A tryptophan in a loop, with a phenylalanine beside it, marks this site on a SnoaL-like domain-containing protein from Flavobacteriaceae. The binder is a nanobody. Every structure here is computed, and every shift in binding is a prediction rather than a measurement.

Target: MKSATDFVTAFNNFDWTTFRASFTDDATIFYPFWNQAGRMQGKSELKTIWLTIFPEFVDTKNTRKLKINPKDINIQLYPQTAIVTFHLGNGVERLSRRTLVMVKENENWKIAHLHASSVSENKK

Starting nanobody: QVQLVESGGGVVQPGRSLRLSCAASGSLDNINEIGWYRQAPGKQRELVASIVIFLEDYNYADSVKGRFTISRDNSKNTMYLQMNSLKPEDTAVYYCYALKLIPRGRYSLERHIYWGQGTQVTVSS

Predicted starting complex, target first:
């Protein structure tokens, strides 16, 4: 729980150091954007792609904060692995789902995989 | 490649309401953020409300919180700004915008921002 909370807090504050440190070195990410069907693989691709999507992480003049508010948080805990699921959104226009697959490295929980998807209303 | 057309502006008395619309057309894939800016005479353009789509993150300027609501209707490719309890300080040209991410390769994305032409909102006695 604390590690997942720290990840969201770092994202909301555009804290690159903490955000990046939340992932394993070989972490993979599925994130929805145009025609990108591939996974982000490793911290090098995370840096390249994520900072293009969210340049606020490295903009020293940035004062913007996000208000990402995970809802319906569920944790399936295993000895060295956790699956954390939650959703984002107001429930009116969209429901966005997130899955974190976390692993325990020494005494720290890190994200090994992030899956982000949207469940839009089934628009006609 | 994204076209945005605002409507719904006008002249109203303080305390009244207006609803602005922003209809989008063109290539609408990979739009990551949409929202509204306004610019009053002699002032810099300021953010009013925004949606970061992939995060479901809704943000409002402090001066409009509780009075304005941003929303969208994906079936019509239209977003809205409901403006309640209007004040003379809300007088401005309102612009809708969309931020699009364009993939250029596995490690290369471009950020493109598109603006509407603006719609005048005037709040006066």
């Amino acid at each position: 729980m604390k590690s997942a909370t720290d990840f969201v807090t770092a994202f909301n504050n555009f804290d690159w150091t903490t955000f990046r440190a939340s992932f394993t070195d070989d972490a993979t990410i599925f994130y929805p954007f145009w025609n990108q069907a591939g996974r982000m693989q490793g911290k090098s691709e995370l840096k390249t792609i994520w900072l293009t999507i969210f340049p606020e992480f490295v903009d020293t003049k940035n004062t913007r904060k996000l208000k990402i508010n995970p809802k319906d948080i569920n944790i399936q805990l295993y000895p060295q692995t956790a699956i954390v699921t939650f959703h984002l959104g107001n429930g009116v226009e969209r429901l966005s789902r997130r899955t974190l697959v976390m692993v325990k490295e020494n005494e720290n929980w890190k994200i090994a995989h992030l899956h982000a998807s949207s469940v839009s209303e089934n628009k006609k | 490649q994204v076209q945005l057309v605002e409507s719904g502006g006008g002249v109203v008395q303080p305390g009244r309401s207006l609803r602005l619309s922003c209809a989008a057309s063109g290539s609408l894939d990979n739009i990551n953020e949409i929202g509204w800016y306004r610019q009053a005479p002699g002032k810099q353009r300021e953010l009013v409300a925004s949606i970061v789509i992939f995060l479901e993150d809704y943000n409002y300027a402090d001066s409009v919180k509780g009075r304005f609501t941003i929303s969208r209707d994906n079936s019509k490719n239209t977003m809205y700004l409901q403006m309640n309890s209007l004040k003379p300080e809300d007088t401005a040209v309102y612009y809708c915008y969309a931020l699009k991410l364009i993939p250029r390769g596995r490690y290369s994305l471009e950020r493109h921002i598109y603006w509407g032409q603006g719609t005048q909102v005037t709040v006066s006695s």

Numbering runs sequentially along each chain and follows no antibody scheme. At the start, CDR1 and CDR3 meet the target's tryptophan, W34, while CDR2 lies against a hydrophobic patch that includes the target's F11, F33 and L66. All changes are in the binder, and each mutant is built on and compared with the reference, the best design so far.

## Mutant 1

What does S50Q/R106F/Y107P do? S50 in CDR2 grazes the target's R64. In CDR3, R106 bonds to the target's E45 and R39 backbone, while Y107 hydrogen-bonds to E45 and lies against T48 and I49.

Prediction: A gain, and this mutant becomes the reference. Q50 hydrogen-bonds to the target's R64, F106 covers W34, G38, R39 and M40, and P107 rests on I49. Glutamine's longer reach and the new nonpolar contacts may together outweigh the lost bonds.

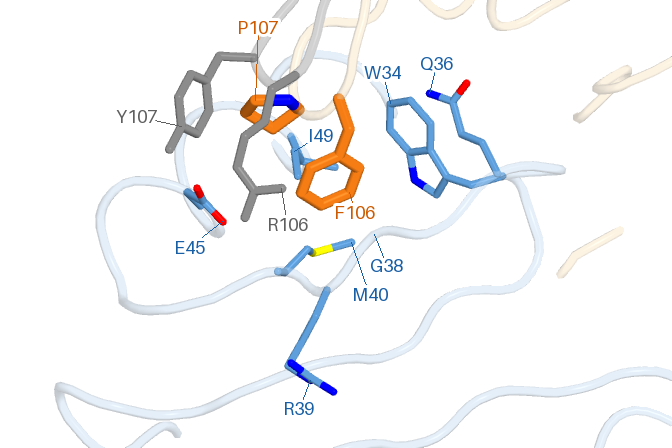
R106F/Y107P near the target's W34, M40, E45 and I49, with old side chains gray, new ones orange and target residues blue. Throughout, dashed lines are the polar contacts of just the one model drawn; some don't hold up in repeat predictions, and the text doesn't count them.

## Mutant 2

Does H112Y matter, at a CDR3 position with no lasting target contact?

Prediction: Essentially no difference, so the reference stays. Tyrosine finds no steady partner either, although the binder's E56 gains a hydrogen bond to the target's S96.

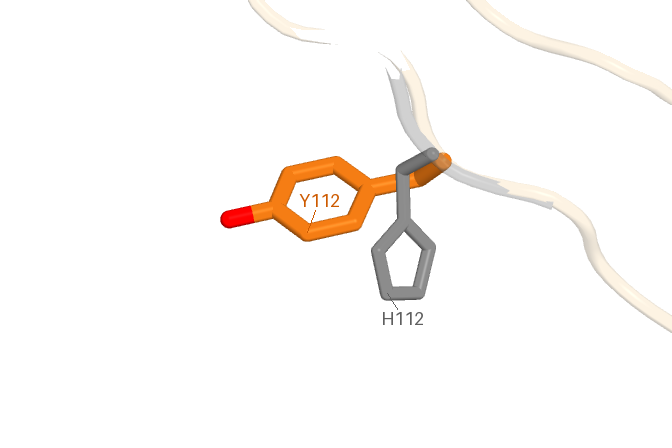
H112Y, with no target residue near enough to draw.

## Mutant 3

How does N32L/I53V/F106P fare? N32 in CDR1 brushes the target's F33, I53 and F54, the binder's I53 in CDR2 leans on R94, and F106 covers the W34 loop.

Prediction: It is about level with the reference and is not kept. L32 sits more closely against the same three target residues, V53 hardly reaches R94, and P106 touches only Q36. Gains and losses may cancel.

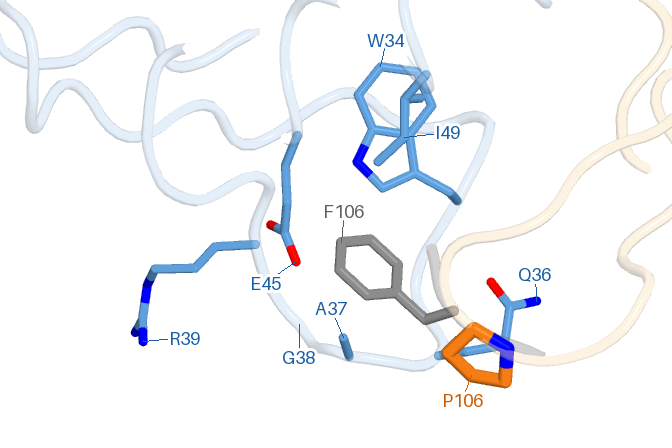
F106P beside the target's W34, Q36, G38 and R39.

## Mutant 4

What follows from Y58T/R111M? Y58 in CDR2 skims the target's K67, and R111 in CDR3 lies along T52 and P55.

Prediction: A large loss, with no reliable binding pose. New contacts cannot be read, and neither change can be singled out.

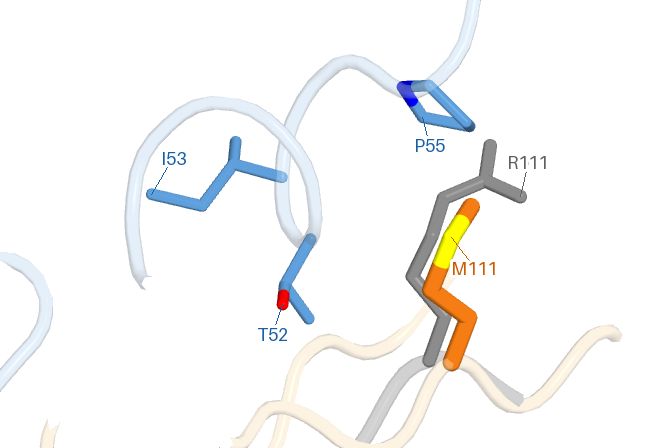
R111M, overlaid on the reference pose, near the target's T52, I53 and P55.

## Mutant 5

What about P107F alone, where proline rests on the target's I49?

Prediction: The mutant underperforms in silico, and its placement is uncertain. Proline restricts the backbone, so it may hold CDR3 in a useful shape that phenylalanine does not.

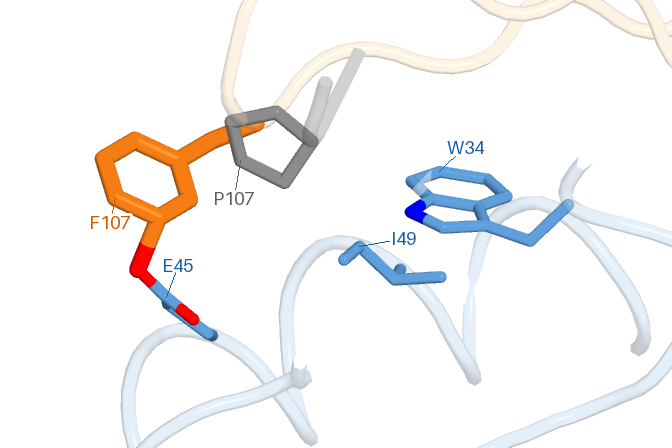
P107F near the target's W34, E45 and I49.

## Mutant 6

How does N32F/N59H compare? N32 only brushes the target's F33, I53 and F54, and N59 in CDR2 grazes R64 and K67.

Prediction: It outperforms the reference in silico and replaces it. F32 settles against those three hydrophobic target residues, while H59 has no steady contact. An aromatic ring plausibly suits this patch, but leucine reaches it too in mutant 3 without a net gain, and N59H may contribute.

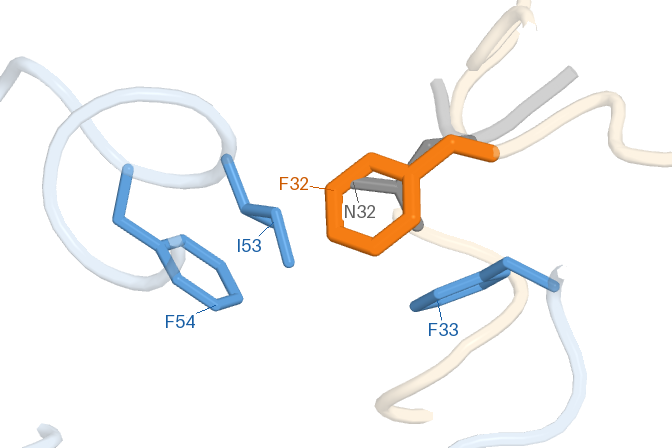
N32F beside the target's F33, I53 and F54.

## Mutant 7

What if Q50S/P107Y restores two starting residues? Q50 hydrogen-bonds to the target's R64, and P107 now touches E45 and I49.

Prediction: The result is a large loss. Y107 regains its hydrogen bond to the target's E45, but S50 scarcely reaches R64. Losing both that glutamine bond and proline's stiffness could account for it, in line with mutant 5.

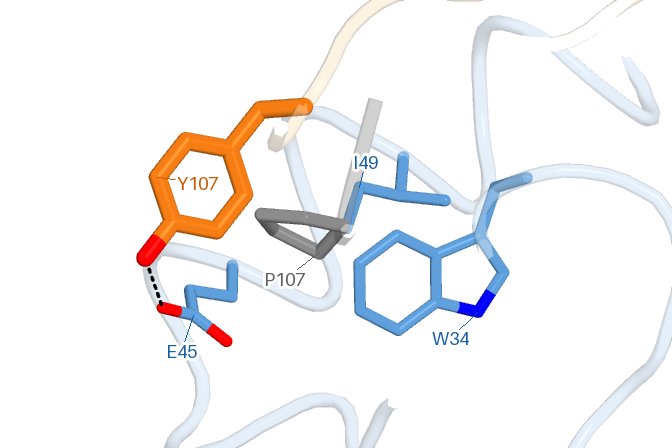
P107Y near the target's W34, E45 and I49.

## Mutant 8

Where does Q50W/F106R lead? Q50 bonds to the target's R64, and F106 spreads over W34, Q36, G38, R39 and M40.

Prediction: To a loss. W50 lies against the target's R64 without the hydrogen bond. R106 recovers its salt bridge to E45 and its bond to the R39 backbone, but gives up most of the loop coverage. Either trade could be the costly one.

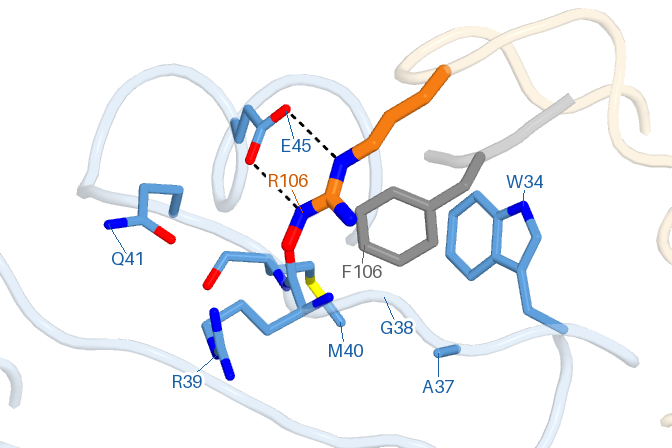
F106R among the target's W34, R39, M40 and E45.

## Mutant 9

What comes of I53Y/R111W? The binder's I53 leans on the target's R94, and R111 lies along T52 and P55.

Prediction: It underperforms heavily in silico, without a trustworthy pose. The rings may be too bulky. Mutant 4 also replaces R111 and fares similarly, hinting that arginine matters, but both carry a second change.

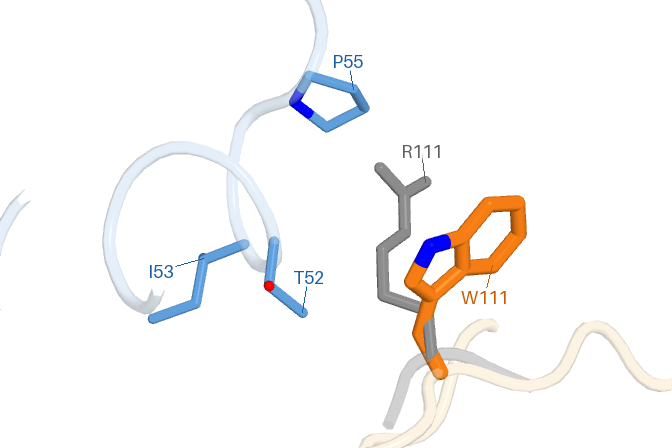
R111W, overlaid on the reference pose, near the target's T52, I53 and P55.

## Mutant 10

What is the effect of F32L/D57L? F32 meets the target's F33, I53 and F54, while D57 in CDR2 touches L66 and hydrogen-bonds to the K67 backbone.

Prediction: A loss. Of those target partners, L32 keeps only I53. L57 contacts L66, K67 and I68, but its side chain cannot hydrogen-bond. The extra nonpolar contact apparently does not repay what the two changes remove.

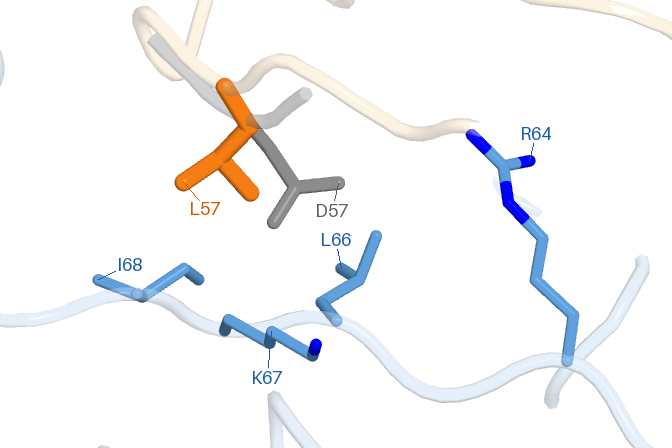
D57L beside the target's L66, K67 and I68.

## Mutant 11

And F32Q/F54W/L101I? F32 sits on the target's hydrophobic patch, and L101 in CDR3 shares F33 and I53 there. The binder's F54 in CDR2 contacts the target's Y31, P32, F33, R98 and A116.

Prediction: This combination underperforms in silico. Q32 and I101 each retain only the target's I53. W54 keeps the backbone hydrogen bond to R98 but otherwise holds just P32 and F33. All three seem to fit less closely.

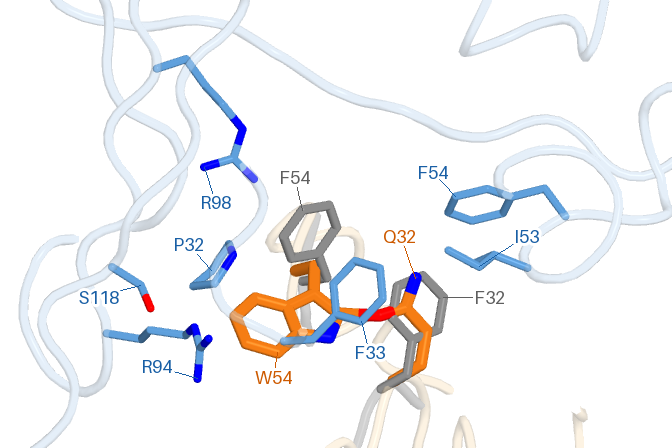
F54W/F32Q near the target's P32, F33, I53 and R98.

## Mutant 12

What happens with L101Q alone, where leucine touches the target's F33 and I53?

Prediction: A large loss, and no dependable pose emerges. A polar amide probably sits poorly between these two hydrophobic side chains.

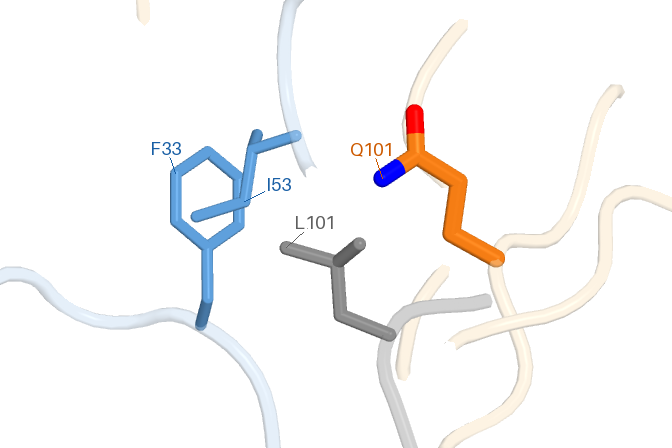
L101Q beside the target's F33 and I53.

## Mutant 13

How does L109H do? This CDR3 leucine contacts the target's F33, W34 and I53.

Prediction: It outperforms the reference in silico and takes its place. H109 only skims the target's W34, I49 and T52, so its own contacts do not explain the gain. CDR2 may settle better, since the binder's V52 and F54 both gain contact with the target's F54, though other contacts fade.

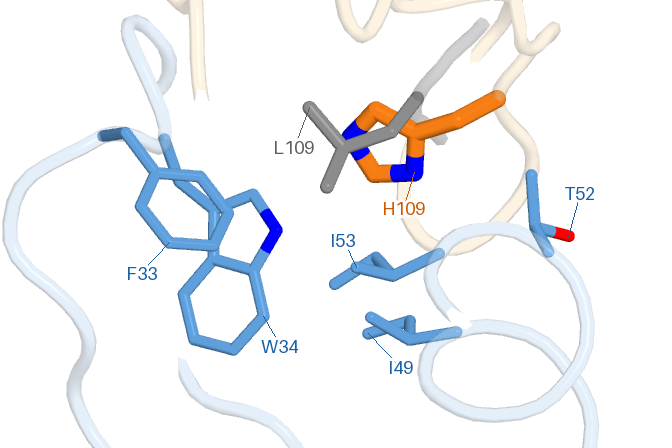
L109H near the target's F33, W34, I49, T52 and I53.

## Mutant 14

What does N30G/F106V bring? N30 in CDR1 rests on the target's F33, and F106 covers W34, G38, R39, M40 and I49.

Prediction: The loss is large. G30 hardly meets the target's F33, and V106 has no steady contact. The nanobody shifts, and the binder's E33 and Q50 both lose their bonds to the target's R64. Shrinking two side chains may leave too little to hold the pose.

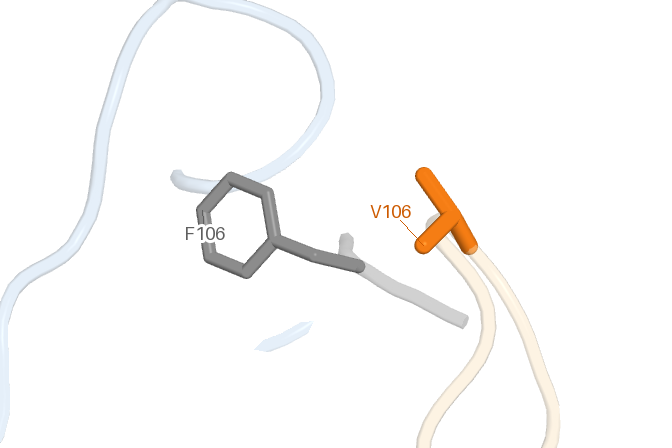
N30G/F106V at position 106, with the old binder overlaid on the new pose and no target residue near enough to draw.

## Mutant 15

What about I53V by itself? The binder's I53 now only grazes the target's R94 and S96.

Prediction: It underperforms by a wide margin in silico. V53 still skims the target's R94, and the binder's R111 loses contact with T52. So little movement does not explain the result, especially as mutant 3 carries this change, among others, with no net loss.

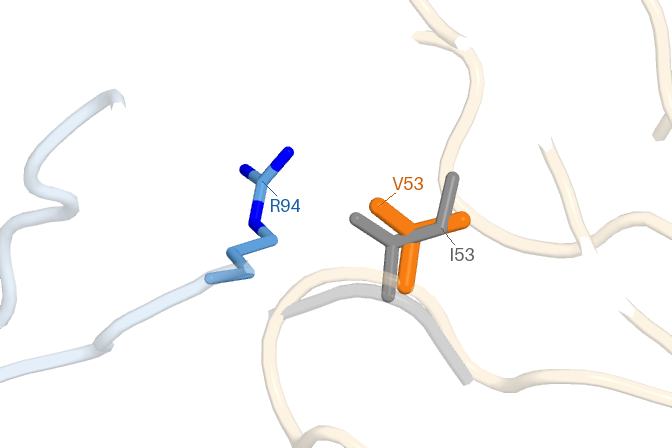
I53V beside the target's R94.

## Mutant 16

How does F32N/E56F/P103L fare? F32 touches the target's I53, and P103 in CDR3 brushes Q36. The binder's E56 in CDR2 lies against the target's L88 and G89, forms a salt bridge with R94 and hydrogen-bonds to S96.

Prediction: A large loss, with no credible pose. Phenylalanine can make neither of glutamate's polar bonds, a plausible cause, though the other changes may share the cost.

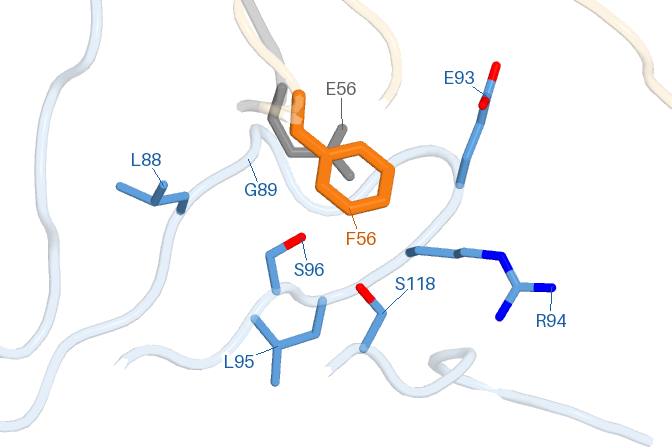
E56F among the target's L88, G89, R94 and S96.

## What does this target want?

The best design is mutant 13, which carries N32F/S50Q/N59H/R106F/Y107P/L109H. It shows a large predicted gain over the start, and its modelled interface is moderately confident.

Final nanobody: QVQLVESGGGVVQPGRSLRLSCAASGSLDNIFEIGWYRQAPGKQRELVAQIVIFLEDYHYADSVKGRFTISRDNSKNTMYLQMNSLKPEDTAVYYCYALKLIPRGFPSHERHIYWGQGTQVTVSS

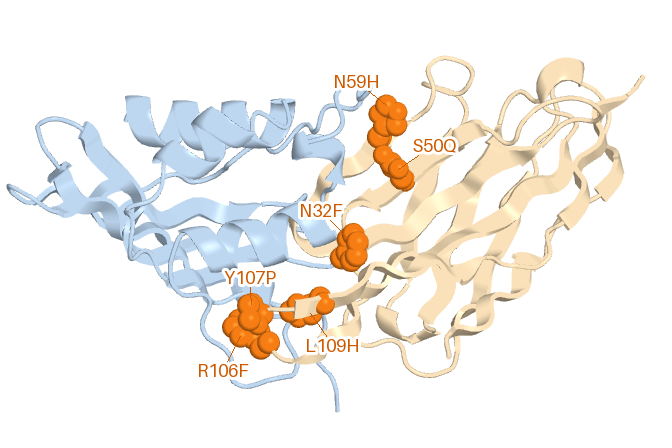
The final complex, with the target pale blue, the binder pale orange and side chains that differ from the start as orange spheres.

The predictions favor hydrophobic side chains around the target's F33 and I53, supplied by the binder's F32, F54 and L101, and a broad ring, F106, across the W34 loop. The binder's L55, never varied, meets the target's F11 and I68.

Around that core they favor polar partners: the binder's E33 and Q50 for the target's R64, E56 for R94 and S96, and D57 for the K67 backbone. R111 lies along the target's T52 and P55. Many of these preferences rest on combined changes or on contacts alone.

Single changes give the clearest advice. The predictions favor leucine over glutamine at binder position 101, proline over phenylalanine at 107, histidine over leucine at 109 and, in the final design, isoleucine over valine at 53. Less firmly, they argue against replacing R111, making the binder's E56 or D57 nonpolar, or giving up F106 and P107 to regain bonds to the target's E45.